Swapping side chains on a minibinder for a Dokdonella DUF937 protein

The target is a DUF937 domain-containing protein from Dokdonella.

Target sequence: MALLEDILNRYLGGAAGANSAAEDFSHVAQNVPPDVLSKGIGAAFGSNATPDVGQMVAQTFANATPEQRAALLNHLAEMLGPNAGAVLGGLLGQGGAVGSVTADQAQQVDPQQVQVAVTQAQRHDPGIVDGLSDFYAQHSGLIKTLGGAALTIALAKISQHMKTA

Starting minibinder: HNFFFLDFMKLLVAHLRKKLKKIDDLEELKKLRKLVEINIKNSKKQVKKEVKAMSDKKEIKEYKKEADKLLKELEKILKDVEKKIKKAQ

Predicted complex (target, then binder):
């Protein structure tokens, strides 16, 4: 197991390839403060080198367990506030869903509809990116499915935050 | 402002049209048909709910006009999927 400091230095130096990013991210996610992890994930979401936020969220949703899918949809609803009913109604057909989204309901949602929902939510309130970053900081196993570019950018940002320079 | 759902429908229509252009396989087309049917049903329910929550008659008229346009676009997508299914059979 690489020391946390050795991992962070690898990404700060810019020489790290994407080959070990998922493994490195797993170690870093267990050993840094959640707010630092969230900032790193936010950098990946905001980068010009990564897909749009809606596309990345849809990819993680597609690879998620039923319970993780439900957690994501419930978090999205919390971030949407008064617009939650409109988005959940469009996704689920339950009249705007009065209560928590269940795992069974989340399984019926096409990941591409999640992409549309997140894209619209972001256009309406760009601040949802911070809430999504916080969600993935607490569900860091999901963000690993984004692949090496997103994880490398997240790790580079985390390394910058953890260094005293 | 009450038009957040209509903006969602606009993006949904664009997404479904793009998906239809890429799919030629019969079984994938049948899955797309079911998806479009579900979205029409869900959109109709949500439009009714949003209109019921409105009180301004002018705003209701504007919302219904735009919602009807978008629902017709979804119905056209459904017809186009069915045409493509017929060709693939």
């Amino acid at each position: 197991m690489a020391l946390l400091e050795d991992i962070l230095n690898r990404y700060l130096g810019g020489a790290a390839g994407a080959n070990s990013a998922a493994e490195d991210f797993s170690h870093v996610a267990q050993n840094v403060p959640p707010d630092v992890l969230s900032k790193g994930i936010g950098a990946a979401f905001g980068s010009n080198a990564t897909p749009d936020v809606g596309q990345m969220v849809a990819q993680t949703f597609a690879n998620a367990t039923p319970e993780q899918r439900a957690a994501l949809l419930n978090h999205l609803a919390e971030m949407l506030g008064p617009n939650a009913g409109a988005v959940l109604g469009g996704l689920l057909g339950q009249g705007g869903a009065v209560g928590s989204v269940t795992a069974d309901q989340a399984q019926q949602v096409d990941p591409q509809q999640v992409q549309v929902a997140v894209t619209q939510a972001q256009r309406h309130d760009p601040g949802i990116v911070d809430g999504l970053s916080d969600f993935y900081a607490q569900h860091s196993g999901l963000i690993k499915t984004l692949g090496g570019a997103a994880l490398t950018i997240a790790l580079a940002k985390i390394s910058q935050h953890m260094k005293t320079a | 402002h009450n038009f957040f759902f209509l903006d969602f429908m606009k993006l949904l229509v664009a997404h479904l049209r793009k998906k239809l252009k890429k799919i030629d396989d019969l079984e994938e087309l049948k899955k797309l048909r079911k998806l479009v049917e579900i979205n029409i049903k869900n959109s109709k329910k949500q439009v009714k709910k949003e209109v019921k929550a409105m009180s301004d008659k002018k705003e209701i008229k504007e919302y219904k006009k735009e919602a009807d346009k978008l629902l017709k676009e979804l119905e056209k997508i459904l017809k186009d999927v069915e045409k493509k299914i017929k060709k693939a059979q």

Every structure and outcome described here is a computational prediction, not a measurement.

The first variant swaps His15 to Asn in the binder's first helix, and it is far superior by the score. His15 lies against the target's Gln112 and Val116, while the smaller Asn keeps only Val116. Nearby, binder Phe8 gains contact with target Gly90, and binder Leu11 with target Thr119. Removing the bulky ring may let the helix settle more closely. This variant becomes the current lead.

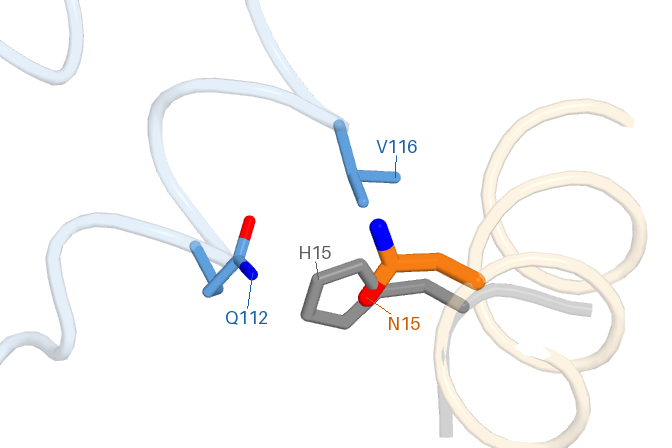
His15 to Asn beside target Gln112 and Val116, with the old side chain gray, the new one orange and target residues blue. Throughout, dashed lines are the polar contacts of just the one model drawn; some don't hold up in repeat predictions, and the text doesn't count them.

Swapping Phe8 to Arg and Asn42 to Asp is predicted to be very harmful, and no reliable complex emerges. Phe8 rests on the target's Gly90, Val116, Ala117 and Gln120, a mostly nonpolar patch ill suited to a charge. Asn42, in the second helix, hydrogen-bonds to the backbone of target Gly90, and Asp cannot donate such a bond. Either swap could be responsible.

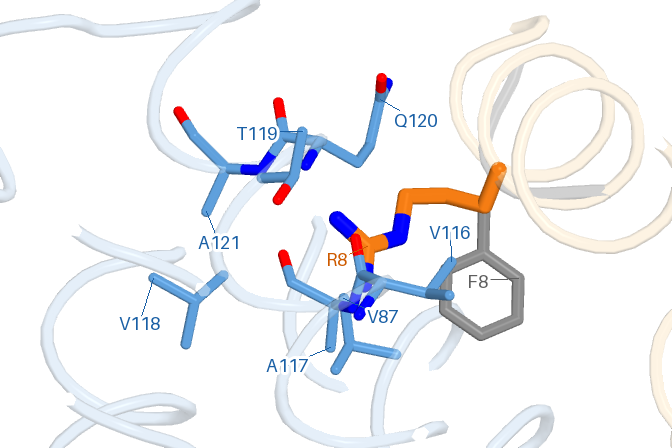
Phe8 to Arg, laid onto the earlier pose, near target Val87 and Val116 through Ala121.

With Gln46 to Met and Glu50 to Leu, the design is far inferior by the score. In the current lead's second helix, Gln46 packs against target Ala86 and Glu50 only grazes it. The variant has no dependable placement, and such modest contacts do not explain why.

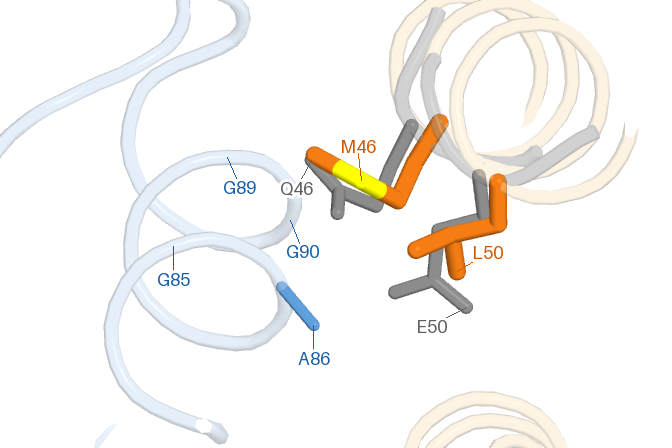
Gln46 to Met and Glu50 to Leu near target Gly85, Ala86, Gly89 and Gly90.

Next come Leu12 to Ile and Ile38 to Lys, together predicted to be helpful. Leu12 hardly reaches target Val116, whereas Ile sits against both Val116 and Gln113. Ile38 has no stable partner, and Lys brushes target Leu91 and Gln108. Elsewhere, binder Lys19 forms a salt bridge with target Asp110, Phe8 adds target Leu91, and Leu11 trades target Thr119 and Arg123 for Val116. Closer nonpolar packing and the new charge pair may both contribute, and neither swap can take sole credit. Both carry forward in the current lead.

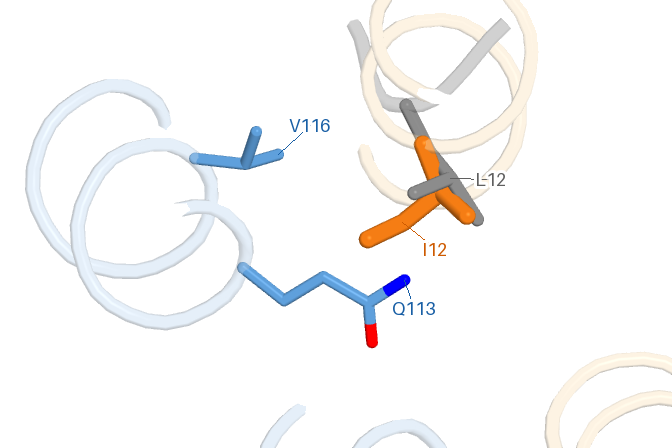
Leu12 to Ile beside target Gln113 and Val116.

The score rates Asp7 to Leu with Asn39 to Ala as far inferior, and the binder's position becomes uncertain. Asp7 only skims target Gln120, but Asn39 hydrogen-bonds to target Gln113, which the methyl group of Ala cannot do. That loss is a plausible cause, though the swap at position 7 may also matter.

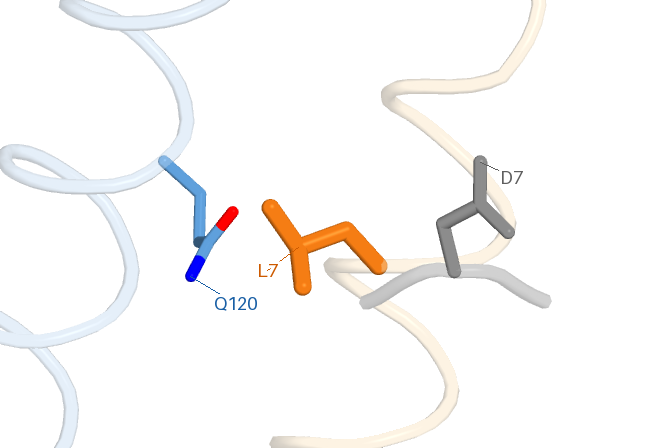
Asp7 to Leu beside target Gln120.

Ile12 to Lys, on its own, is predicted to be very harmful. Ile12 fits against the target's Gln113 and Val116, and with Lys there is no trustworthy model of the complex. The likely difficulty is a long, charged side chain in a spot where it would have to shed water beside a nonpolar residue.

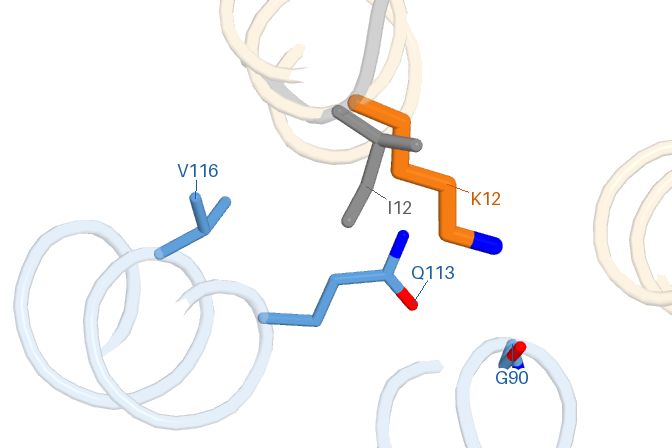
Ile12 to Lys, laid onto the earlier pose, near target Gly90, Gln113 and Val116.

Combining Phe8 to Tyr with Gln46 to Ile leaves the score about level. Tyr keeps the ring's contacts with target Val87, Val116, Ala117 and Gln120 but loses Gly90 and Leu91. Ile46 holds target Ala86 and adds Gly89. Meanwhile, binder Ile12 loses its packing, Leu11 shifts back toward target Thr119 and Arg123, and Asn15 hydrogen-bonds to target Gln113. Position 8 seems to accept another aromatic ring, although gains and losses could be cancelling. The current lead stays.

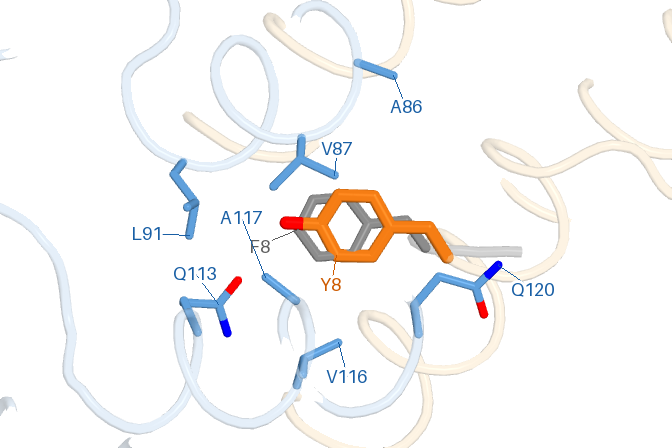
Phe8 to Tyr among target Ala86, Val87, Leu91, Gln113, Val116, Ala117 and Gln120.

A variant carrying Phe4 to Pro and Leu35 to Phe is far inferior by the score and finds no convincing fit. Phe4 nestles among target Asn83, Val87, Gln120 and His124, and its backbone hydrogen-bonds to Gln120. Pro lacks both the aromatic ring and a backbone NH. Leu35, in the second helix, lies against target Asp110 and Gln113, where Phe may be too bulky. The two effects cannot be separated here.

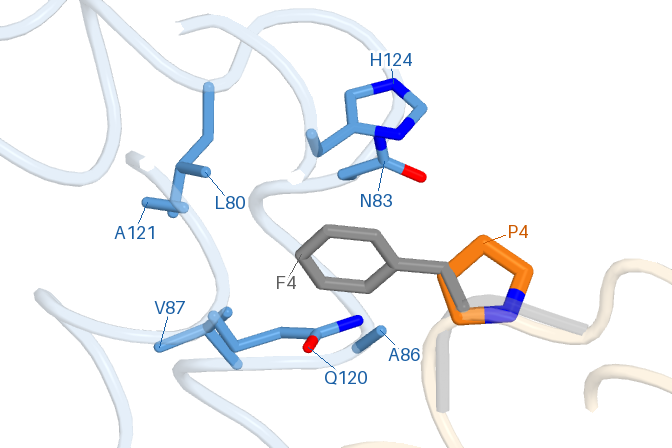
Phe4 to Pro, laid onto the earlier pose, near target Asn83, Val87, Gln120 and His124.

Glu50 to Leu, now tried alone, is predicted to do great harm. The faint contact with target Ala86 disappears, binder Asn15 loses a hydrogen bond to target Gln112, and binder Lys19 gains one to the same residue. These small shifts do not account for the drop. Glu may help the binder's own helix, and this swap could explain much of the earlier result with Met46.

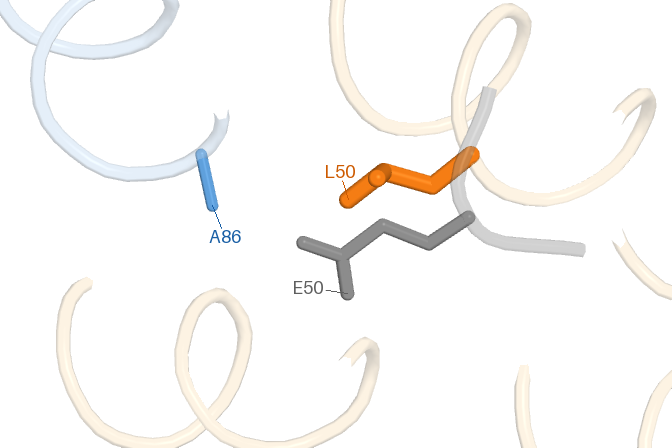
Glu50 to Leu near target Ala86.

Pairing Phe4 to Glu with Ile12 to His gives a far inferior score. Glu puts a charge where the ring covers target Val87 and its neighbors, and His brings a polar ring to where Ile meets target Val116. No binding arrangement is predicted with confidence, perhaps because both nonpolar contacts are disturbed at once.

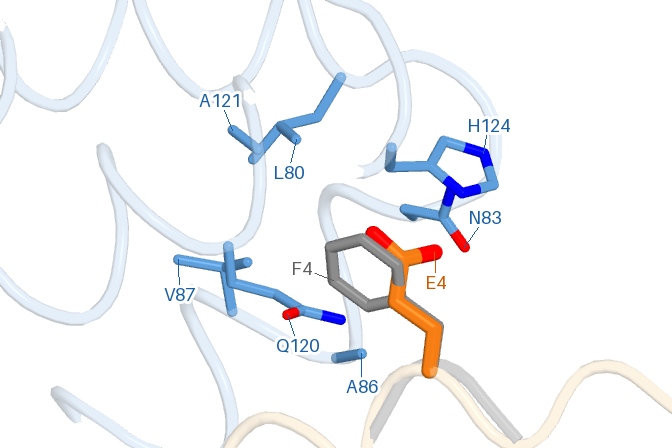
Phe4 to Glu, laid onto the earlier pose, near target Asn83, Val87, Gln120 and His124.

For Asp7 to Ser with Leu16 to Glu, the prediction is very harmful, with no settled placement. These first-helix residues only brush the target, Asp7 at Gln120 and Leu16 at Gln113, so lost contacts explain little. The new negative charge might be unwelcome in the region of target Asp110, or Asp7 might have an indirect role.

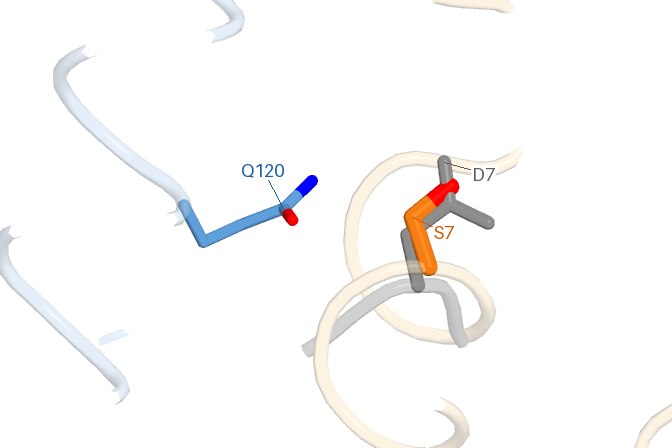
Asp7 to Ser beside target Gln120.

Leu16 to Gln is predicted to be harmless, with no real gain. Gln grazes target Gln113 just as Leu does. Binder Ile12 loses its packing and Asn15 its bond to target Gln112, while Leu11 picks up target Thr119. Position 16 evidently need not be hydrophobic, which points to the charge of Glu or the loss of Asp7 in the previous variant. The current lead is kept.

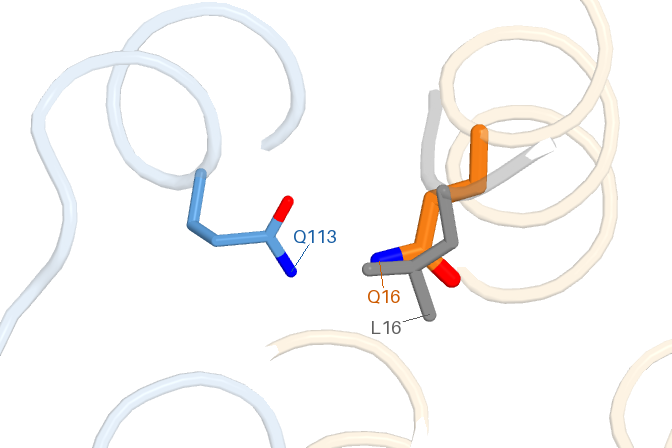
Leu16 to Gln beside target Gln113.

By the score, Leu35 to Trp is far inferior. Leu fits against the target's Asp110 and Gln113, but with Trp the complex cannot be modelled reliably. A large, rigid ring probably crowds this spot, which would also fit the earlier variant containing Phe35.

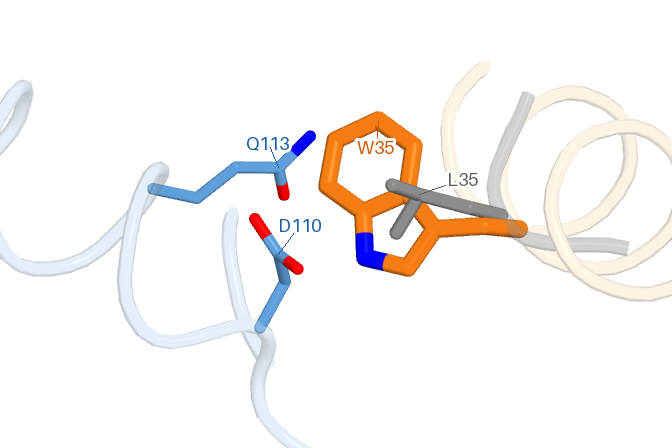
Leu35 to Trp, laid onto the earlier pose, beside target Asp110 and Gln113.

Changing Phe4 to Asn is predicted to be very harmful and leaves the binder without a clear docking position. Asn could still offer the backbone hydrogen bond to target Gln120, but it cannot match the ring's spread across Asn83, Val87 and His124. This single swap suggests that the large nonpolar side chain itself matters, in line with the Pro and Glu variants.

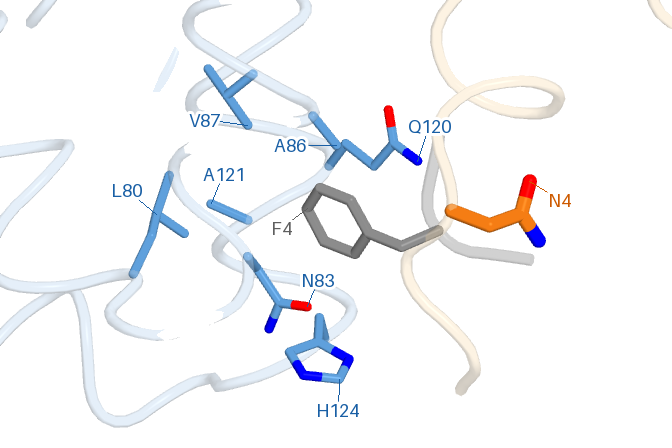
Phe4 to Asn near target Asn83, Val87, Gln120 and His124.

Lys18 to Glu together with Lys45 to Ile is superior by the score. Position 18, in the first helix, has no lasting target contact before or after. Lys45, in the second, hydrogen-bonds to the backbone of target Gly93, and Ile gives up that bond without finding a new partner. The contacts do not explain the gain, which might come from overall charge or helix stability. This variant becomes the current lead.

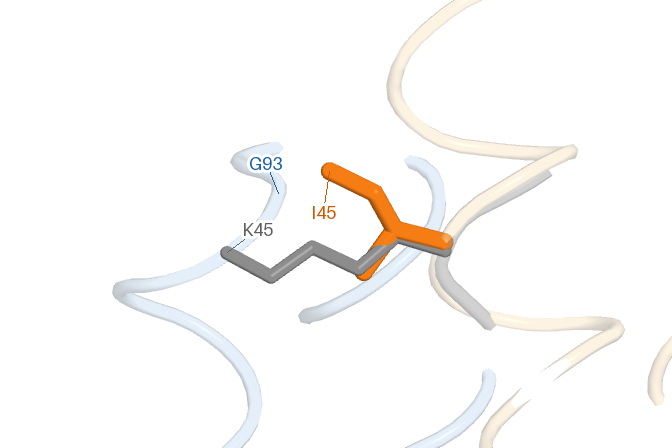
Lys45 to Ile near target Gly93.

That variant is the best overall, far superior to the start by the score and with a confidently predicted interface. It carries Leu12 to Ile, His15 to Asn, Lys18 to Glu, Ile38 to Lys and Lys45 to Ile.

Final sequence: HNFFFLDFMKLIVANLREKLKKIDDLEELKKLRKLVEKNIKNSKIQVKKEVKAMSDKKEIKEYKKEADKLLKELEKILKDVEKKIKKAQ

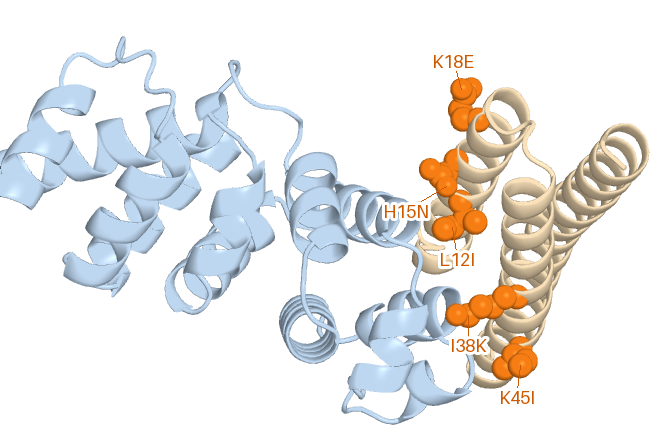
The final complex, with the target pale blue, the binder pale orange and side chains that differ from the start as orange spheres.

The predictions favor a nonpolar first-helix face laid across the target's helices around Val87 and Val116. Binder position 4 wants a large ring such as Phe, and position 8 an aromatic, with Phe5 and Leu11 packing alongside. Position 12 suits a branched hydrophobic residue such as Ile, and position 15 favors Asn, which hydrogen-bonds to target Gln112, over His.

Around that core, the favored design keeps a moderately sized Leu35 and several polar links: Lys19 to target Asp110, Asn39 to Gln113, and Lys38 and Asn42 to the backbone at Gln108 and Gly90. None of these four residues is tested alone, and the bond from Lys45 appears dispensable. The predictions argue against a small polar residue at position 4, Lys at 12, a bulky ring at 35 and Leu in place of Glu50, and, less directly, against charge at 4 or 8.